Reshaping a nanobody against acetolactate synthase

The nanobody covers a patch of acetolactate synthase, from a Planctomycetota bacterium, where a helix lies beside an exposed strand. Every structure and binding change described here is a computed prediction, not an experimental observation.

The target sequence is: MTMMHTITVVLDAQAATIQRLLGVVRRRGFELMRLDVSRTCSDGLFQARLRVRGSRRAETLIRQIANIVEVQQVALIQAASIRAA

The starting nanobody is: QVQLVESGGGLVQPGGSLRLSCAASGSTLSLSAVGWYRQAPGKQRELVAHITRGGSTDYADSVKGRFTISRDNAKNTVYLQMNSLKPEDTAVYYCNEGAKILYDDGSIELPPKGSWGQGTQVTVSS

Residues are numbered sequentially along each chain, not by an antibody scheme. Of the binding loops, CDR3 runs along the target's strand and helix, with CDR1 and CDR2 near its Gln72. Substitutions are always in the binder, and each variant is compared with the working design, the best so far.

How would binding shift with asparagine in place of Leu102, in CDR3? It is predicted to weaken greatly. Leu102 pairs its backbone with the target's Val74 and Leu76 and rests against Ala75, whereas the variant has no reliable placement. Asparagine, a poor strand former, may unsettle that pairing.

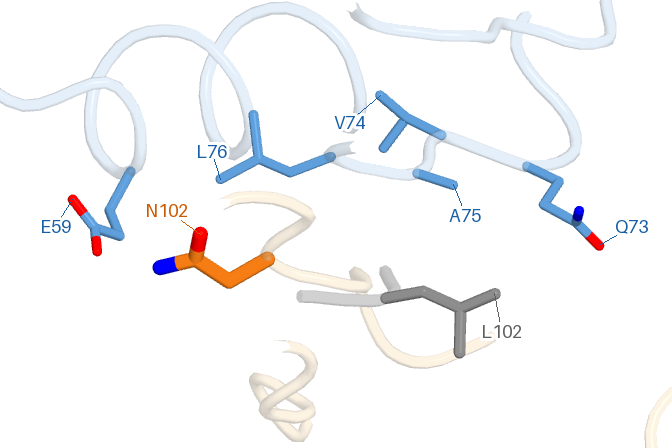
Asparagine in place of Leu102, overlaid on the earlier pose near Val74, Ala75 and Leu76, with the old side chain gray, the new orange and target residues blue. Each close-up shows one of several predicted models, with close polar atoms joined by dashes; the text follows the consensus of the predictions, so the two can differ.

Does the variant with leucine in place of Arg53, in CDR2, hold on more tightly? Seemingly not; its predicted grip loosens. Arginine forms a salt bridge with the target's Asp12 and a backbone hydrogen bond to Gln72. Leucine cannot pair charges, which may explain why no convincing pose emerges.

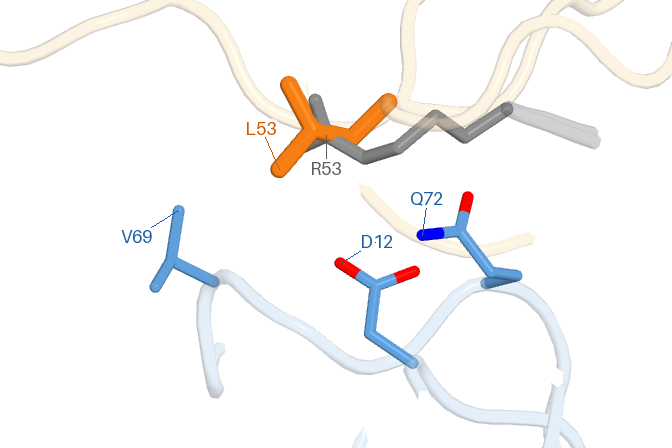
Leucine in place of Arg53, near the target's Asp12 and Gln72.

Could asparagine in place of Tyr103 and isoleucine in place of Asp104, both in CDR3, give a tighter hold? No, the modelled hold stays similar. The tyrosine's packing on the target's Glu59 and Ile62 is lost, and Asn103 only grazes Leu76. Ile104 gives up a backbone bond to Leu76 but lies against Leu76, Ile77 and Gln78, so gains may offset losses.

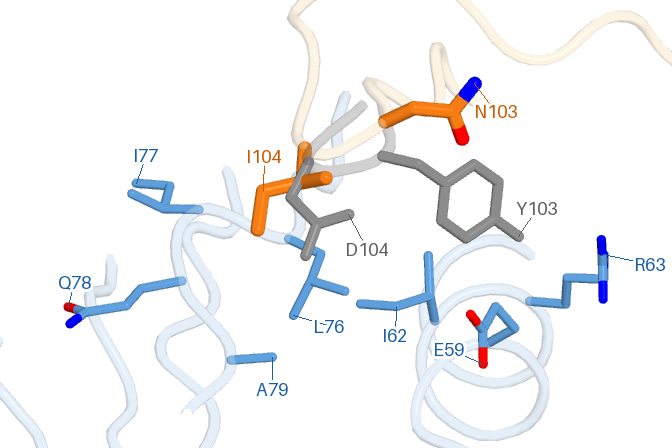
Asparagine at 103 and isoleucine at 104, with the target's Glu59, Ile62 and Leu76 to Gln78.

Would leucine in place of Lys100, in CDR3, strengthen the grip? Yes, predicted binding strengthens. Both residues make backbone bonds with the target's Gln72 and Val74, but leucine also packs against Gln73, probably covering the strand more snugly than flexible lysine. Leu100 enters the working design.

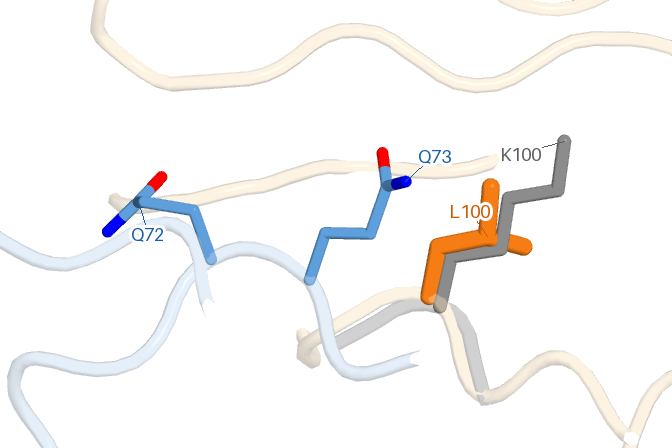
Leucine in place of Lys100, beside the target's Gln72 and Gln73.

How would binding shift with glutamine in place of Lys113, late in CDR3? The prediction is little change. Neither side chain touches the target steadily in this design, so removing the charge seems to cost little. Lysine stays.

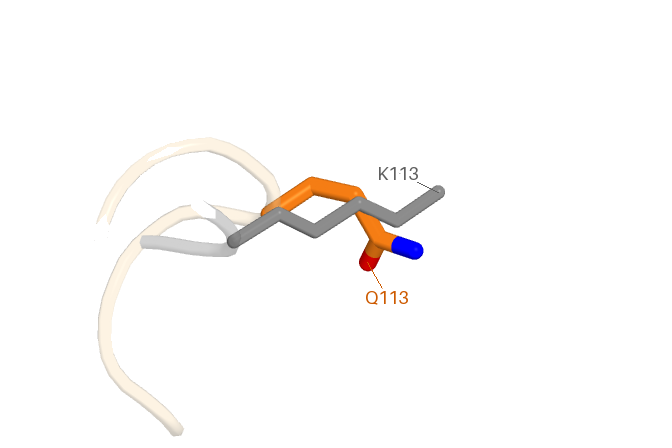
Glutamine in place of Lys113, with no target residue close enough to draw.

Does the variant with threonine in place of Glu109, in CDR3, hold on more tightly? Seemingly not; its computed grip loosens. Glutamate lies against the target's Arg63 and forms a salt bridge with it, while short, neutral threonine scarcely reaches it. Other CDR3 contacts rearrange, but the lost charge pair is the likeliest cause.

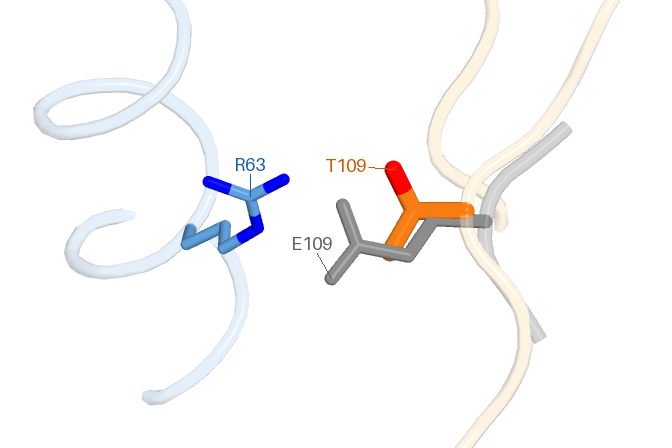
Threonine in place of Glu109, near the target's Arg63.

Could phenylalanine in place of Leu102 give a tighter hold? No, a looser hold is predicted. The backbone pairing and Ala75 contact survive, but the binder's Ile101, Tyr103 and Asp104 lose packing on the target's Val74, Ile62 and Leu76, respectively. The bulky ring may nudge the loop out of place.

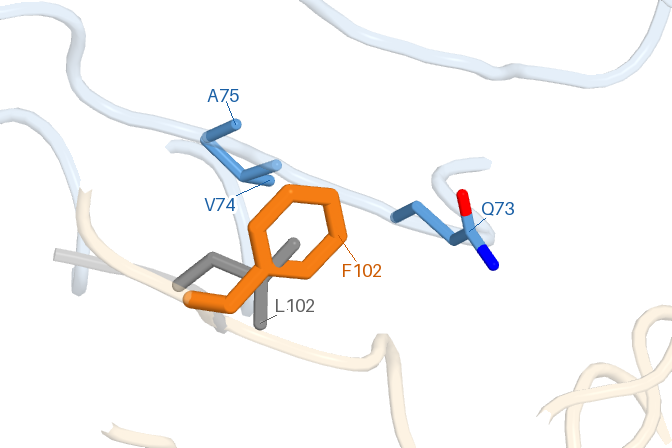
Phenylalanine in place of Leu102, beside the target's Gln73, Val74 and Ala75.

Would histidine in place of Ser32, in CDR1, strengthen the grip alongside phenylalanine in place of Leu102 and asparagine in place of both Tyr103 and Asp104? No, the modelled grip weakens sharply. These positions contacted the target's Gln72, strand and helix, and no dependable pose remains. Phe102 is unfavorable alone, but the others' shares cannot be separated.

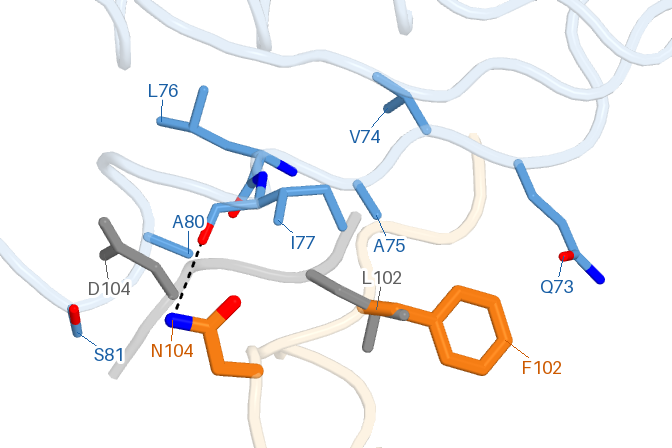
Phenylalanine at 102 and asparagine at 104, along the target's Gln73 to Ile77.

How would binding shift with asparagine in place of Ser32, leucine in place of Thr52, asparagine in place of Asp58 and proline in place of Asp104? It is expected to strengthen. Position 32 trades a hydrogen bond to the target's Gln72 for one to the Val69 backbone. In CDR2, Leu52 keeps the packing on Gln72, and Asn58 hydrogen bonds to Gln73, which aspartate only brushed. Proline, lacking an amide hydrogen, loses the backbone bond to Leu76 but still rests on Leu76 and Gln78. All four carry forward, with the credit undivided.

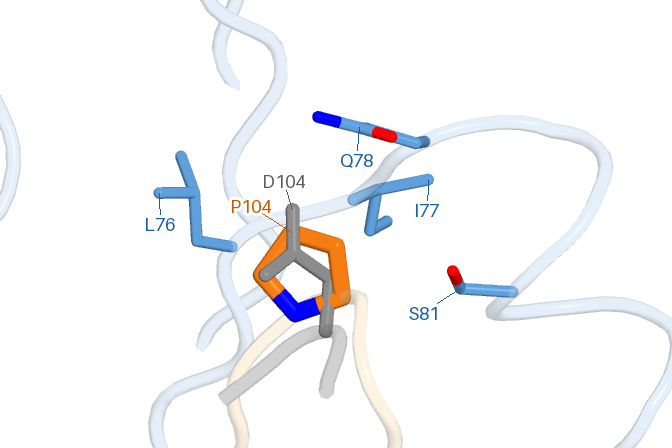
Proline in place of Asp104, near the target's Leu76, Ile77 and Gln78.

Does the variant with arginine in place of Leu100 and tyrosine in place of Pro104 hold on more tightly? Seemingly not; its predicted grip loosens. Arg100 keeps leucine's contacts and adds a hydrogen bond to the target's Gln73. Tyr104 restores the Leu76 backbone bond and packs on Ile77 instead of Leu76 and Gln78. The extra bonds do not explain the decline, though leucine also outdid positively charged lysine at 100.

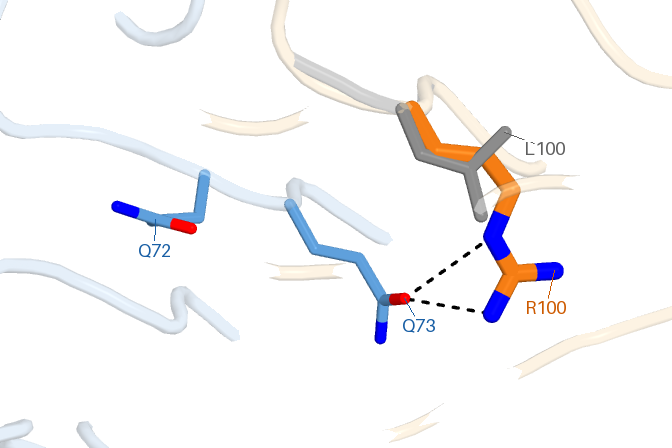
Arginine in place of Leu100, beside the target's Gln72 and Gln73.

Could valine in place of Leu52 give a tighter hold? No, the computed hold stays similar. Both rest against the target's Gln72, so a smaller nonpolar side chain appears sufficient. The working design keeps leucine.

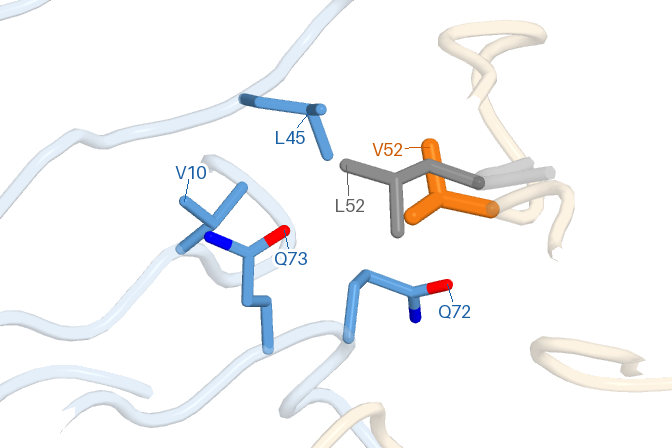
Valine in place of Leu52, with the target's Val10, Leu45, Gln72 and Gln73.

Would glutamine in place of Asn32 and proline in place of Ile101, in CDR3, strengthen the grip? No, predicted binding falls steeply. Gln32 bonds to the target's Gln72 instead of Val69, and Pro101 touches Ile62 as well as Ala66. However, neighboring Leu100 loses its backbone bonds to Gln72 and Val74 and its packing on Gln73. Proline distorting the paired strand is plausible, though it is not tested alone.

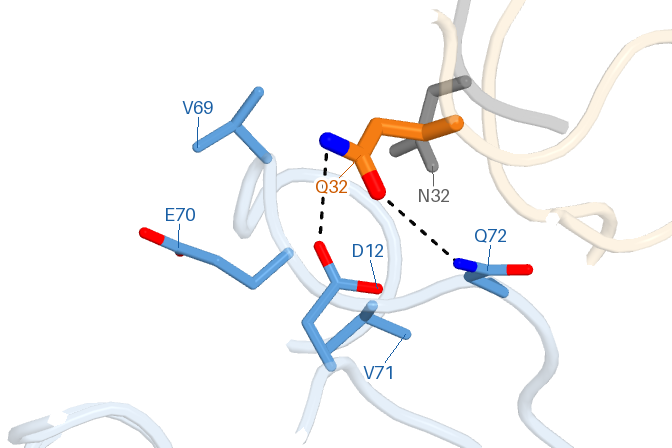
Glutamine in place of Asn32, near the target's Val69 to Gln72.

How would binding shift with valine in place of Ser56, proline in place of Ile101, methionine in place of Leu102 and asparagine in place of Tyr103? It is predicted to weaken greatly. Ser56, in CDR2, has no steady contact, but the other three meet the target's helix and strand, and the variant finds no trustworthy pose. Suspicion again falls on Pro101, without proof.

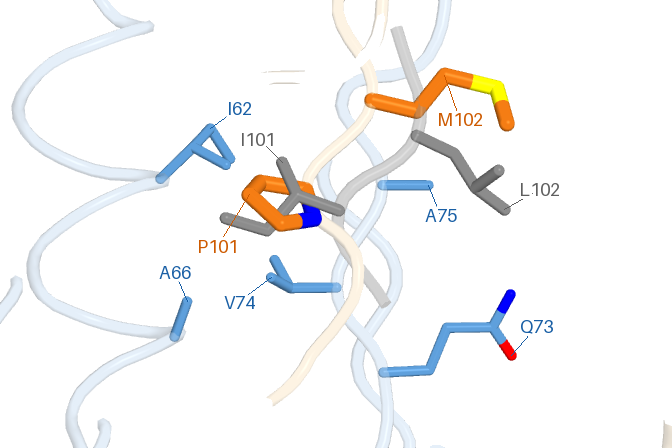
Proline at 101 and methionine at 102, with the target's Ile62, Ala66 and Gln73 to Ala75.

Does the variant with valine in place of Leu102 hold on more tightly? Seemingly not; its modelled grip stays similar. Valine loses a contact with the target's Gln73 but keeps the backbone pairing and Ala75 packing, perhaps because it sits comfortably in strands. Leucine remains.

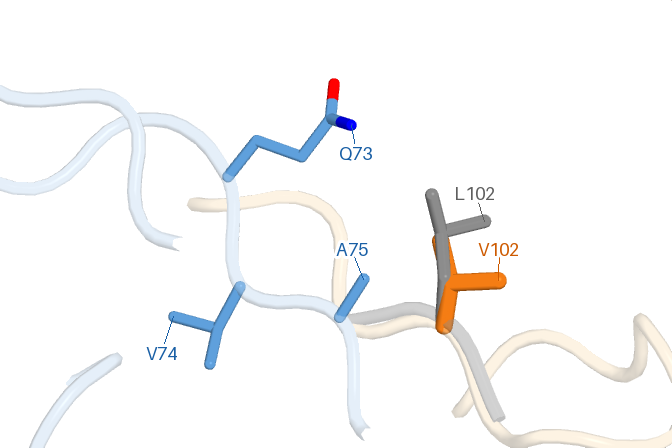
Valine in place of Leu102, beside the target's Gln73, Val74 and Ala75.

Could threonine in place of Asn32 give a tighter hold? No, the predicted hold is much the same. Threonine only skims the target's Val69, where asparagine bonds to the backbone, suggesting that this bond contributes little. Asn32 is retained.

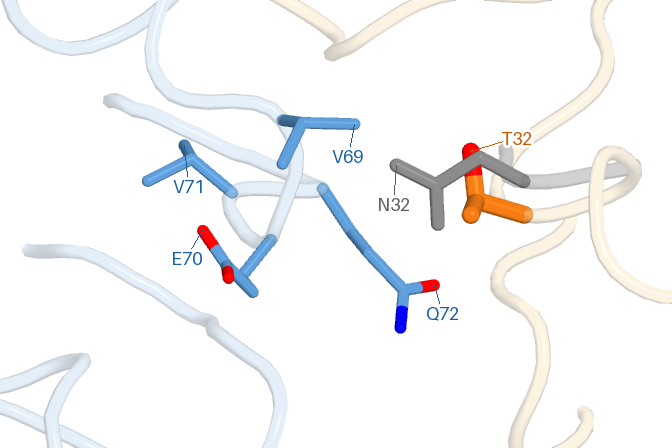
Threonine in place of Asn32, near the target's Val69 to Gln72.

Would glycine in place of Leu110, in CDR3, strengthen the grip? Yes, computed binding strengthens. Neither residue touches the target steadily, but the binder's Ile101 gains packing on the target's Ile62 and Arg63, and Tyr103 hydrogen bonds to Arg63 while leaving Glu59. Glycine's flexibility may let the loop settle against the helix. Gly110 joins the working design.

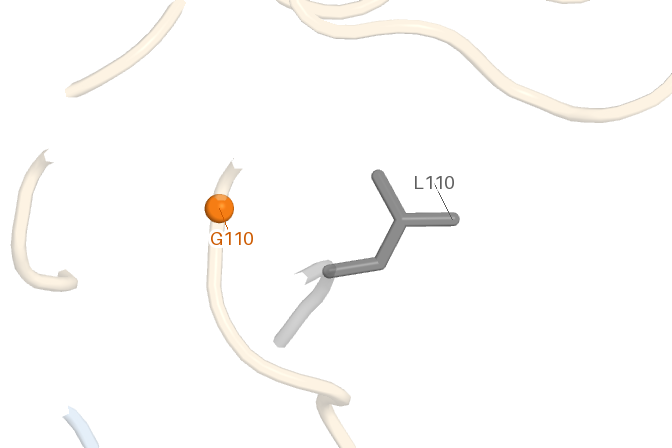
Glycine in place of Leu110, with the old binder overlaid on the new pose and no target residue close enough to draw.

How would binding shift with leucine in place of Arg53 in this newer design? It is predicted to weaken. The backbone bond to the target's Gln72 persists, but the Asp12 salt bridge and a hydrogen bond to the Gly44 backbone disappear. Those polar contacts appear to need arginine's long, charged side chain.

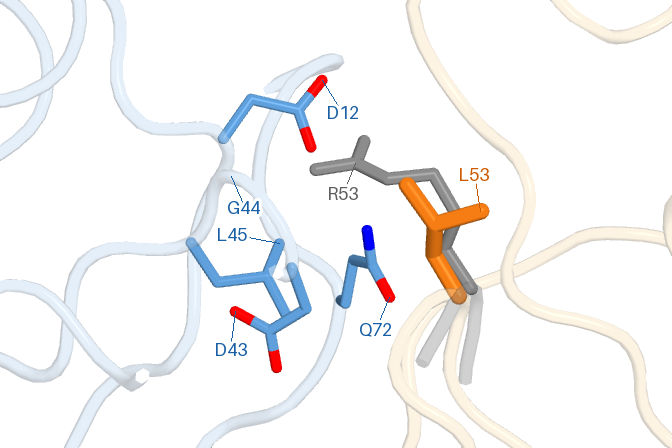
Leucine in place of Arg53, with the target's Asp12, Asp43, Gly44 and Gln72.

Does the variant with glutamate in place of Leu102 and phenylalanine in place of Pro111, both in CDR3, hold on more tightly? Seemingly yes, by prediction. Glu102 preserves the strand pairing and Ala75 packing and adds a hydrogen bond to the target's Gln73. Phe111 covers Asn67 as well as the Ala66 that proline touched. Either could be responsible, and both are kept.

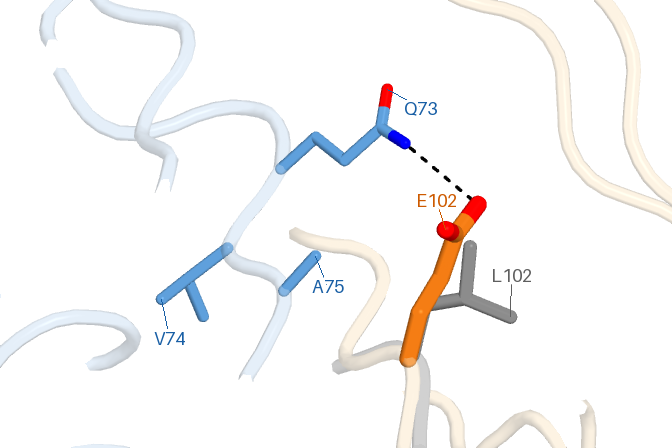
Glutamate in place of Leu102, beside the target's Gln73, Val74 and Ala75.

This variant is the best overall, with a confidently modelled interface and far stronger predicted binding than the start. It carries Asn32, Leu52, Asn58, Leu100, Glu102, Pro104, Gly110 and Phe111.

Its sequence is: QVQLVESGGGLVQPGGSLRLSCAASGSTLSLNAVGWYRQAPGKQRELVAHILRGGSTNYADSVKGRFTISRDNAKNTVYLQMNSLKPEDTAVYYCNEGALIEYPDGSIEGFPKGSWGQGTQVTVSS

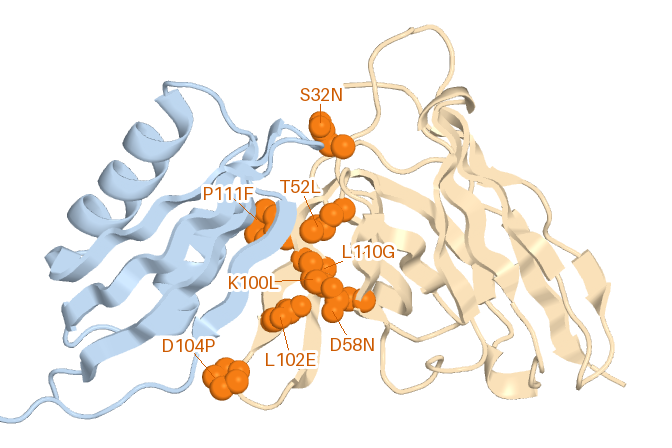
The final complex, with the target pale blue, the binder pale orange and side chains that differ from the start as orange spheres.

The predictions favor a CDR3 whose positions 100 and 102 pair by backbone with the target's Gln72, Val74 and Leu76. Leucine suits 100, against Gln73. Position 102 accepts leucine or valine, and glutamate in company with Phe111. Against the target's helix, the favored design sets nonpolar Ala99, Ile101 and Phe111, helped by flexible Gly110. Its Lys113, earlier out of contact, bonds to the backbone of the target's Ala66, Ile68 and Val71.

The predictions also favor two charge pairs, the binder's Arg53 with the target's Asp12 and the binder's Glu109 with the target's Arg63, while positions 32 and 52 allow some latitude. They argue against breaking either pair, against asparagine or phenylalanine at 102 and, less certainly, against proline at 101 or a positive charge at 100.